# Designing an antibody Fv against a TldD/PmbA family protein

The target was a bacterial TldD/PmbA family protein: MTALARNKINSLVRILKNKSSVEFKHDELYYQVFESSEGGYAINVYSSDARDEDGELIYSNMIDGGLCSGSARDAVTFML

The starting Fv, with heavy (HC) and light (LC) chains each numbered sequentially: VH: QVQLVQSGAELKKPGSSVKVSCKASGYTFTEYPTNWVKQAPGQGLEWIGRIDPETGEAHYNQDFKDKATLTVDKSTNTAYMELSSLRSEDTAVYYCARRIRPGGLDWGQGTLVTVSS VL: DIQMTQSPSTLSASVGDRVTITCKASENIYNRLSWYQQKPGKAPKLLIYGASNLQTGVPSRFSGSGSGTDFTLTISSLQPDDFATYYCGQAFTPSVTFGQGTKVEVK

Folding the sequences together gives this model.
């Protein structure tokens, strides 16, 4: 999990563009932003970074989410 | 505690411009976008746009792209909205807002801008 | 953009009444809907987030329900302090949108 001690938005956008997904912590919440199979980006927000035995963030901890048809920067920032 | 404190009411003539300020406290200003919302008298809420405080880049509602300009001053933790070429239909209360809690906004107290000849 | 439609636009009620306000989104927004209360001359105040979660300091007579496209705000027993205008809003997408408002006024 990438820490957001200084909230390096530019770095997160670069990772998202290069790797098609990025995870980060912000204000005690855990964000997962990724390219959607239908185009654009999906955002999942979790209350915990706990992972199941497959290494995935635990669905029952998801407390928010969104969809973004705009830029990678919009996808990283609009739900902050 | 999160607080957004806006500048005072403005009385302006048509054709002029106005710059409304929104001073943030109780959070790390550069980590949260600032949103702006218009409420014309007796009307509902209309989102104007949002500004990324780290880069200074703004995302606008298309209806406001030629009317509003959003900026920030990181050294004073202050967001600004400038309205240009003011007309009577720009008379409204303008709010700044920040996302708190998943899916919710916390609002400044509002700034009345009145455009009158 | 996601359009939000509230009903009714105006509602006359008495203290003690159960009040129900509805909000319909033009697209699925899951449970990512908020309710706000606004009194004349004041900023909107967040009441409910995530469709059903009560914001800190909001009286328990307020509740929210719904998911997908259909949402409801309920005031179980209306109090004098509750005469106000109520808005639903969504920030599920980058373009934030609000319902047109429901004014709850004294019968």
């Amino acid at each position: 999990m990438t820490a957001l001690a200084r909230n390096k938005i530019n770095s997160l956008v670069r990772i998202l563009k290069n790797k098609s997904s990025v995870e980060f912590k912000h204000d005690e919440l855990y964000y997962q932003v990724f390219e959607s199979s239908e185009g654009g980006y999906a955002i999942n927000v979790y209350s915990s970074d706990a992972r199941d035995e497959d290494g995935e963030l635990i669905y029952s901890n998801m407390i928010d989410g969104g969809l973004c048809s705009g830029s990678a920067r919009d996808a990283v920032t609009f739900m902050l | 505690q999160v607080q957004l404190v806006q500048s005072g009411a403005e009385l302006k003539k048509p054709g002029s411009s106005v710059k409304v300020s929104c001073k943030a406290s109780g959070y790390t200003f550069t980590e949260y976008p600032t949103n702006w919302v218009k409420q014309a008298p007796g009307q509902g809420l209309e989102w104007i746009g949002r500004i990324d405080p780290e880069t200074g880049e703004a995302h606008y509602n298309q209806d406001f792209k030629d009317k509003a300009t959003l900026t920030v001053d990181k050294s004073t933790n202050t967001a600004y909205m400038e309205l240009s070429s003011l007309r009577s239909e720009d008379t409204a209360v303008y709010y700044c807002a920040r996302r708190i809690r998943p899916g919710g906004l916390d609002w400044g107290q509002g700034t009345l801008v009145t455009v009158s000849s | 953009d996601i359009q939000m439609t509230q009903s009714p636009s105006t509602l006359s009620a008495s203290v003690g009444d159960r009040v129900t306000i509805t909000c319909k989104a033009s697209e699925n927004i899951y449970n990512r809907l908020s309710w706000y209360q606004q009194k004349p001359g004041k900023a909107p105040k967040l009441l409910i987030y995530g469709a059903s979660n009560l914001q800190t300091g909001v009286p328990s007579r307020f509740s929210g329900s719904g998911s997908g496209t259909d949402f409801t705000l309920t005031i179980s027993s209306l109090q004098p302090d509750d005469f106000a205008t109520y808005y639903c809003g969504q920030a599920f997408t980058p373009s934030v949108t609000f319902g047109q408002g429901t004014k709850v006024e004294v019968k």

All structures and binding effects described here were predicted by computer, not measured.

1. HC Arg99Ser with LC Ala91Leu was predicted to bind much more weakly than the starting design, which remained the baseline. In CDR-H3, Arg99 had formed a salt bridge with target Asp64 and a hydrogen bond to the backbone of target Met79, while Ala91 only grazed target Phe78. The variant could not be placed reliably, but serine lacks arginine's charge and reach, and leucine may have been too bulky.

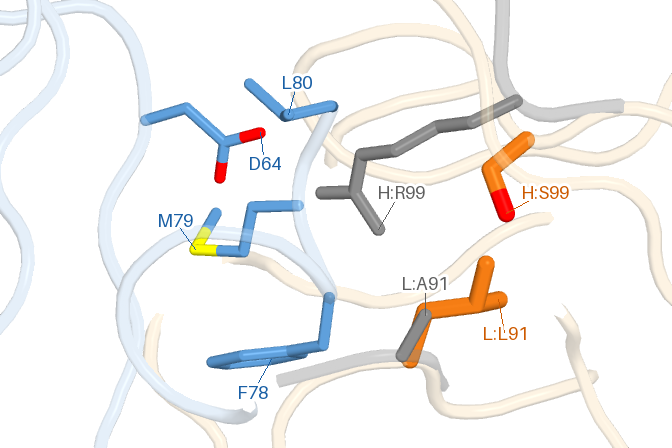
HC Arg99Ser and LC Ala91Leu on the baseline pose near target Asp64, Phe78 and Met79, with old side chains gray, new ones orange and target residues blue. Each close-up shows one of several predicted models, with close polar atoms joined by dashes; the description keeps to bonds found in a majority of the models.

2. Combining HC Tyr32Thr, HC Arg99Lys and LC Pro94Glu was expected to reduce affinity sharply, and no clear binding mode emerged. Tyr32 in CDR-H1 had hydrogen-bonded to target Asp27, and Pro94 in CDR-L3 had rested on target Cys68 and Phe78. Glutamate probably suited that nonpolar patch poorly, and lysine kept the charge of Arg99 without its hydrogen-bonding geometry.

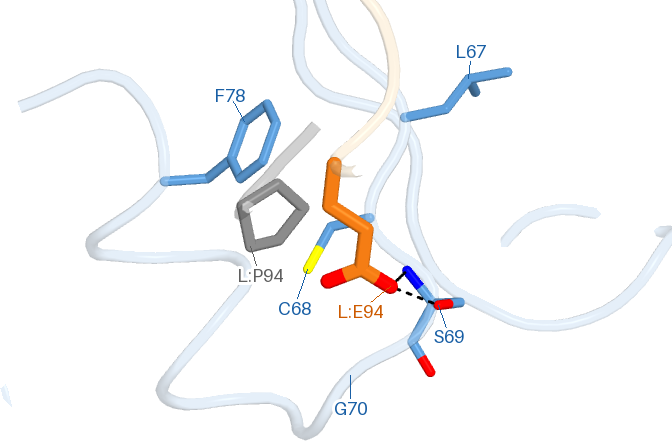
LC Pro94Glu near target Cys68 and Phe78.

3. The variant with HC Asp52Gln and LC Thr93Asp was predicted to bind more weakly. Neutral glutamine could not preserve the salt bridge from Asp52, in CDR-H2, to target Arg73. Aspartate added charge where Thr93 had brushed target Leu67 and Phe78. With the pose uncertain, either could have been responsible.

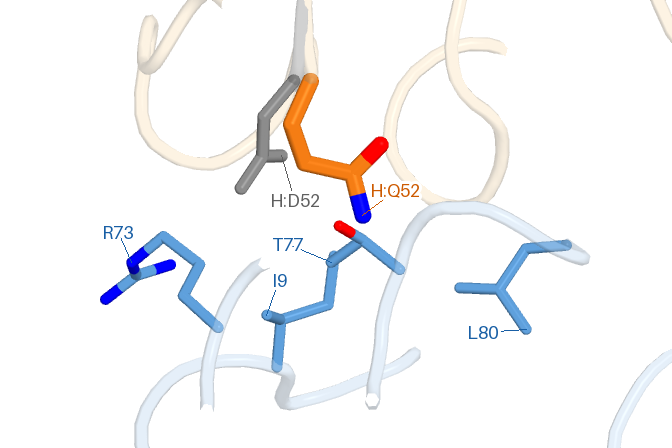
HC Asp52Gln on the baseline pose near target Arg73 and Thr77.

4. HC Pro33Asn with LC Pro94Met was expected to enhance affinity and became the baseline. Pro33 had simply leaned on target Thr77, whereas Asn33 hydrogen-bonded to the backbone of target Thr77 and Leu80. Its own backbone also bonded to Leu80, the target's last residue. Unlike proline, asparagine offers a backbone NH and a side-chain amide, which plausibly suited this exposed chain end. Met94 kept the contacts with target Cys68 and Phe78 and reached Asp74. The gain came despite lost salt bridges from HC Glu57 to target Arg73 and from LC Arg32 to target Asp64.

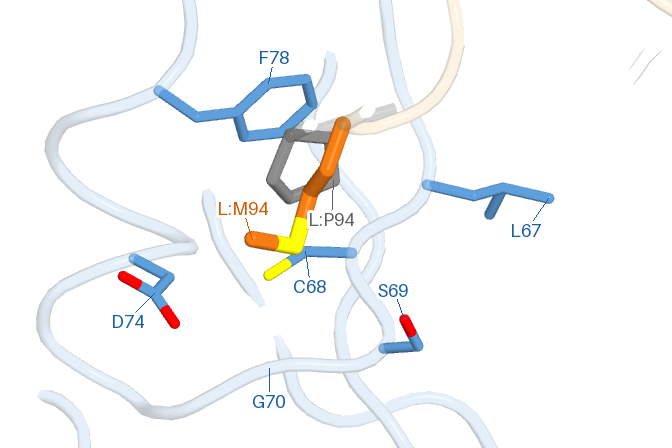
LC Pro94Met near target Cys68, Asp74 and Phe78.

5. With HC Glu31Ser, HC Asp52Thr and LC Met94Pro, the Fv was predicted to bind more tightly, and all three substitutions were carried forward. Ser31 gave up packing against target Ala5 and His26 but kept the backbone hydrogen bond to His26, which needs no long side chain. Thr52 only skimmed target Thr77, and HC Glu57 regained its salt bridge to target Arg73 as that of Asp52 disappeared. One acidic partner for Arg73 may therefore have been enough. The restored Pro94 still covered target Cys68 and Phe78.

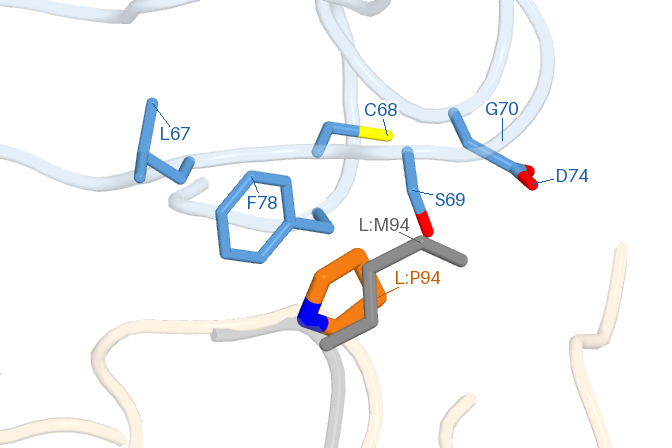
LC Met94Pro near target Cys68, Asp74 and Phe78.

6. A large drop in affinity was expected for HC Glu54Thr, LC Phe92Asn and LC Pro94Trp together. Glu54 had touched target Leu4. Phe92 had lain across target Gly65, Gly66 and Leu67, with a backbone hydrogen bond to Leu67. Glycines leave a strand's surface open to a flat ring, a fit that asparagine probably could not copy, and tryptophan may have crowded the Pro94 site. The new contacts could not be modelled with confidence.

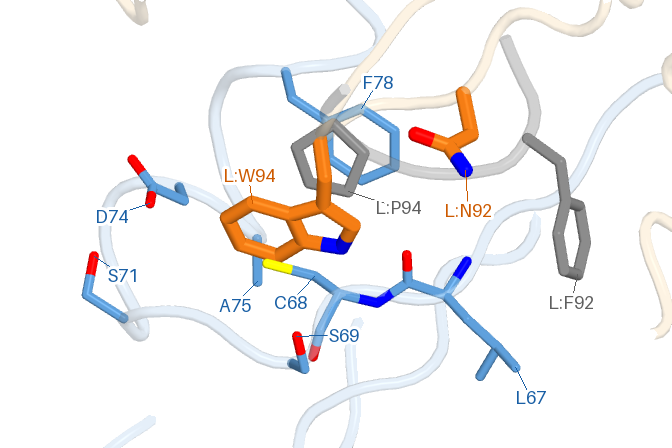
LC Pro94Trp and Phe92Asn on the baseline pose near target Leu67, Cys68 and Phe78.

7. HC Asn33Phe plus LC Phe92Met was predicted to bind far more weakly, with no dependable pose. Asn33 had hydrogen-bonded to the backbone of target Thr77, Phe78 and Leu80, which a phenyl ring cannot do. Methionine kept position 92 nonpolar but removed its flat face from the target's glycines.

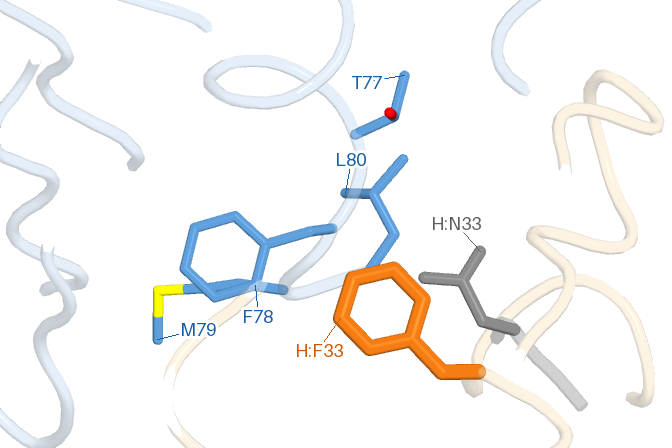
HC Asn33Phe on the baseline pose near target Thr77, Phe78 and Leu80.

8. Introducing HC Arg50Tyr, HC Pro102Asn and LC Thr93Met was expected to reduce affinity greatly. Arg50 had lain against target Phe78 and Pro102 against target Asp64, while Thr93 sat at the edge of target Leu67 and Phe78. Losing proline may have loosened CDR-H3, but the variant's placement was unresolved and these modest contacts did not explain so large a drop.

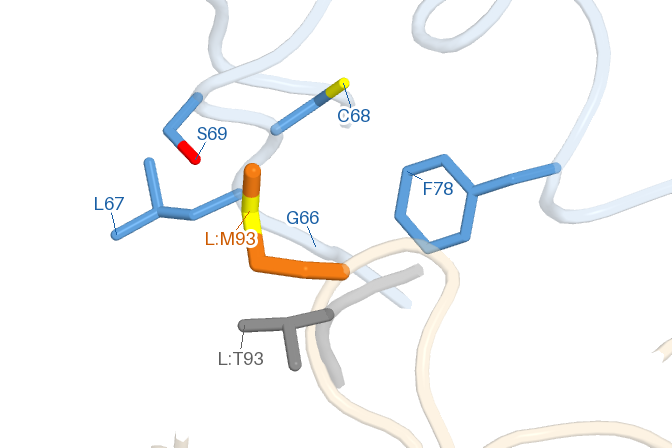
LC Thr93Met on the baseline pose near target Leu67 and Phe78.

9. Much weaker binding was predicted for HC Thr52Asn with HC Glu57Val. Thr52 had hardly engaged the target, but Glu57 had run alongside target Arg73 and paired with its charge. Valine left neither position acidic, a plausible cause, although no trustworthy complex was obtained.

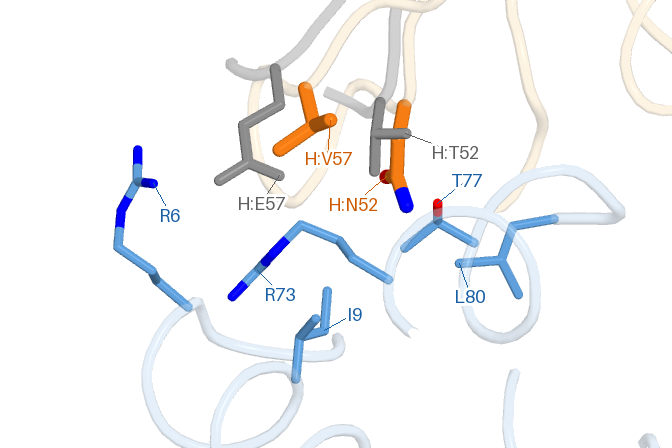
HC Glu57Val and Thr52Asn on the baseline pose near target Arg6, Arg73 and Thr77.

10. The pair HC Tyr32Trp and HC Arg99Ser was predicted to bind much more weakly, and in a different orientation. Trp32 left target Asp27, the partner of Tyr32, for target Ala42, Gly65 and Gly66. Ser99 made only a hydrogen bond to target Asp64, replacing a salt bridge there and packing against Met79. The new contacts apparently did not make up for the old arrangement.

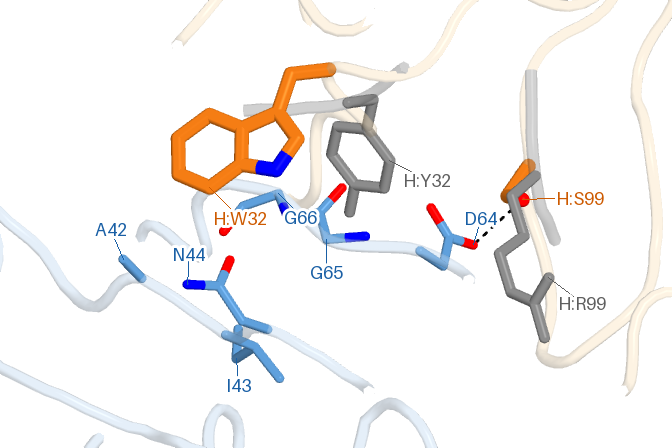
HC Tyr32Trp and Arg99Ser near target Ala42, Asp64, Gly65 and Gly66, with the baseline laid onto the new pose.

11. HC Glu54Leu with LC Arg32Tyr was expected to lower affinity substantially, and its position on the target was uncertain. Leucine seemed chemically compatible with target Leu4, which Glu54 had touched. Tyrosine, however, could not replace the salt bridge from Arg32 in CDR-L1 to target Asp64, making that substitution the likelier cause.

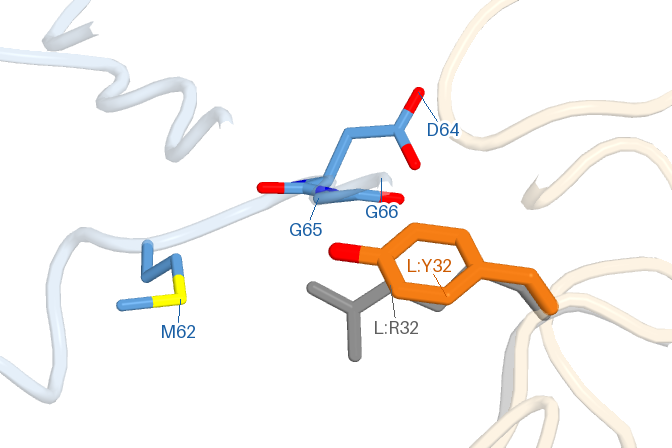
LC Arg32Tyr on the baseline pose near target Asp64 and Gly65.

12. Together, HC Tyr32Phe, HC Asn33Tyr and LC Phe92Thr were predicted to weaken binding severely. The Fv shifted, neither Phe32 nor Tyr33 held a lasting contact, and Thr92 merely brushed target Ile63. The variant lacked the hydroxyl suited to target Asp27, the amide that bonded to the target's tail and the ring that covered its glycines, so several anchors probably failed at once.

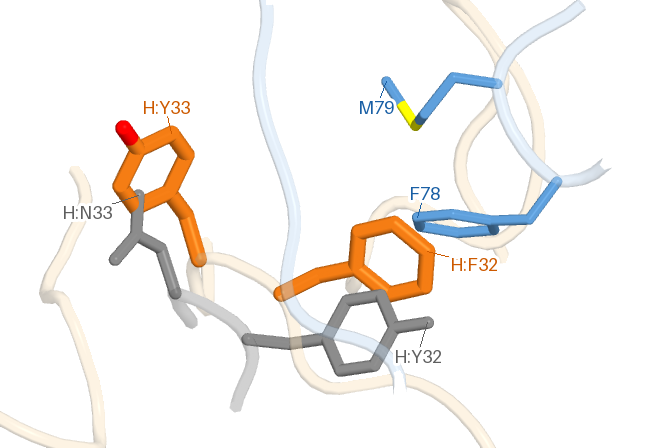
HC Tyr32Phe and Asn33Tyr near target Phe78 and Met79, with the baseline laid onto the new pose.

13. HC Asn33Gly with HC Thr52Asp was expected to reduce affinity. Gly33 kept the backbone hydrogen bond to target Leu80 but lost everything the asparagine side chain had supplied. Asp52 only grazed target Ile9 and Thr77, without recovering its earlier salt bridge. HC Glu57 also came close to target Asp74, where the like charges may have repelled.

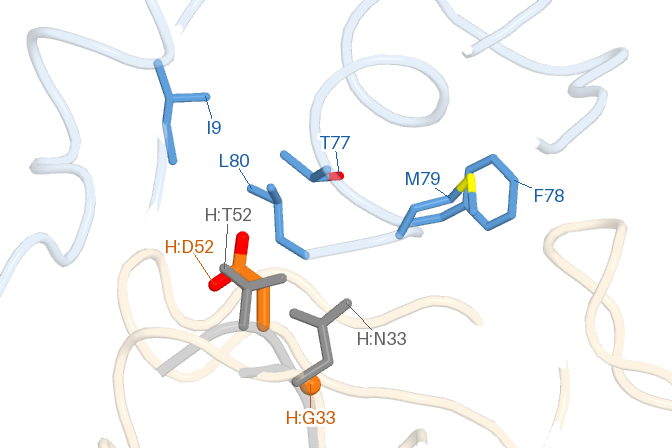
HC Asn33Gly and Thr52Asp near target Ile9, Thr77 and Leu80.

14. The combination of HC Arg50Ser and HC Thr55Ile was predicted to bind more tightly and became the baseline. Like Thr55, Ile55 lay against target Arg6 and Ile9 and made a backbone hydrogen bond to Arg6. Its larger nonpolar side chain probably fitted this helical surface better. Ser50 gave up the contact with target Phe78, while HC Arg99 regained a hydrogen bond to the backbone of target Met79. Neither substitution was tested alone.

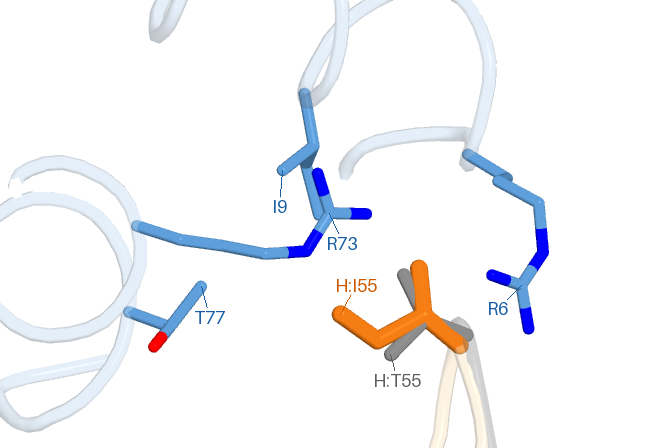
HC Thr55Ile near target Arg6 and Ile9.

15. Affinity was expected to fall steeply with HC Glu57Phe and HC Arg101Phe. Glu57 had formed salt bridges with target Arg6 and Arg73. Arg101 had paired with target Asp27, hydrogen-bonded to Tyr31 and touched Leu29. Both rings found surfaces to lie on, Phe57 on target Arg73 and Asp74 and Phe101 on target Leu29 and Met79, but packing seemed a poor trade for complementary charges.

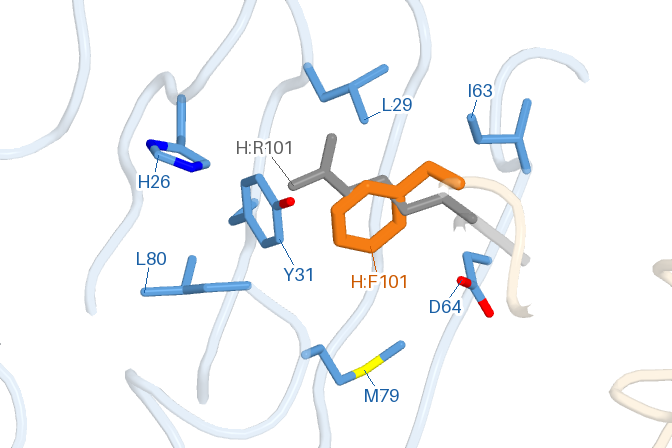
HC Arg101Phe near target Leu29, Tyr31 and Met79.

16. The HC Arg101Asn and LC Pro94Gly variant was predicted to bind far more weakly and found no convincing placement. Asparagine was uncharged and probably too short to span target Asp27 and Tyr31. Glycine removed the ring that met target Cys68 and Phe78, and may have made CDR-L3 too flexible.

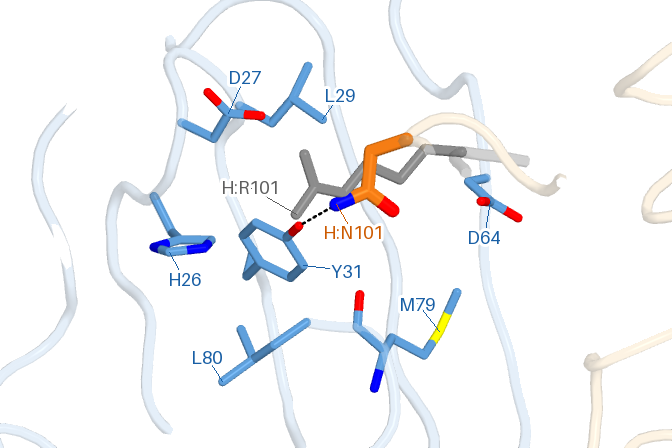
HC Arg101Asn near target Asp27, Leu29 and Tyr31.

17. HC His59Arg, HC Pro102Tyr and LC Phe92Val were expected to reduce affinity markedly. His59 had only brushed target Asp74, whereas Arg59 formed a salt bridge with it and reached target Thr77 and Phe78. Tyr102 traded packing on target Asp64 for a backbone hydrogen bond to it and contact with Ile63. Val92 still held target Leu67 but uncovered Gly65 and Gly66, and HC Arg101 lost its bond to target Tyr31. Those losses may have outweighed the additions.

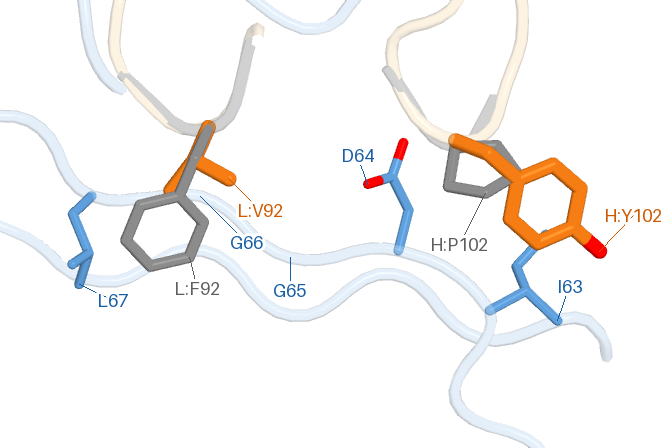
LC Phe92Val and HC Pro102Tyr near target Ile63, Asp64, Gly65, Gly66 and Leu67.

18. Pairing HC Asn33Phe with LC Phe92Tyr was predicted to give much weaker binding, without a well-defined complex. Tyrosine preserved the ring that had covered target Gly65 to Leu67, so suspicion fell mainly on the lost Asn33 hydrogen bonds to the target's tail. The added hydroxyl could not be ruled out.

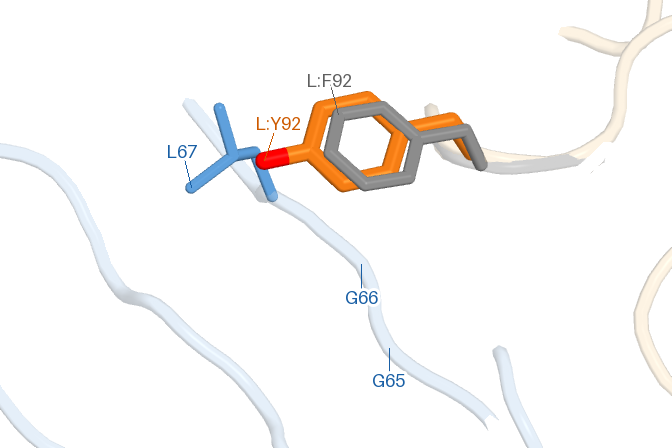
LC Phe92Tyr on the baseline pose near target Gly65, Gly66 and Leu67.

Variant 14 was the best overall, differing from the start by HC Glu31Ser, Pro33Asn, Arg50Ser, Asp52Thr and Thr55Ile. It was predicted to bind much more tightly than the starting Fv, with moderate confidence in its modelled interface.

Its sequence was: VH: QVQLVQSGAELKKPGSSVKVSCKASGYTFTSYNTNWVKQAPGQGLEWIGSITPEIGEAHYNQDFKDKATLTVDKSTNTAYMELSSLRSEDTAVYYCARRIRPGGLDWGQGTLVTVSS VL: DIQMTQSPSTLSASVGDRVTITCKASENIYNRLSWYQQKPGKAPKLLIYGASNLQTGVPSRFSGSGSGTDFTLTISSLQPDDFATYYCGQAFTPSVTFGQGTKVEVK

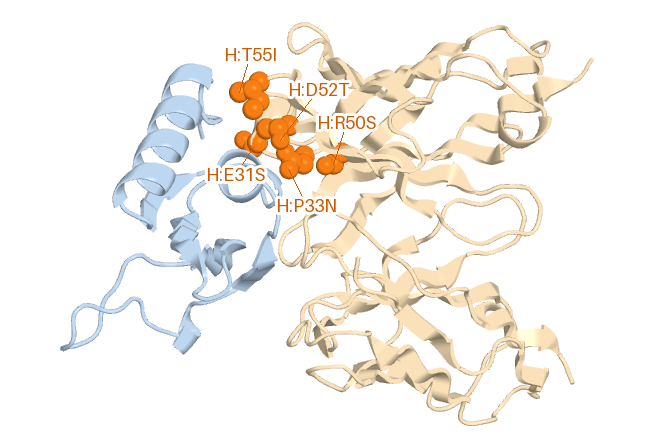
The final complex, with the target pale blue, the Fv pale orange and side chains that differ from the start as orange spheres.

For this target, the predictions favored a compact amide at HC Asn33 to hydrogen-bond with the backbone from target Thr77 to Leu80. They also favored matched charges: HC Arg99 and LC Arg32 for target Asp64, HC Arg101 for target Asp27, and HC Glu57 for target Arg6 and Arg73. HC Tyr32 added a hydrogen bond to target Asp27. Nonpolar side chains suited the remaining patches, with LC Phe92 over target Gly65 to Leu67, LC Pro94 on target Cys68 and Phe78, and HC Ile55 against target Arg6 and Ile9. Small polar residues sufficed at HC 31, 50 and 52.

The predictions argued against aromatics or glycine at HC 33, neutral replacements for the charged anchors, giving up Phe92, and glutamate, tryptophan or glycine at LC 94. Because every variant combined substitutions, these preferences remained inferences from recurring patterns.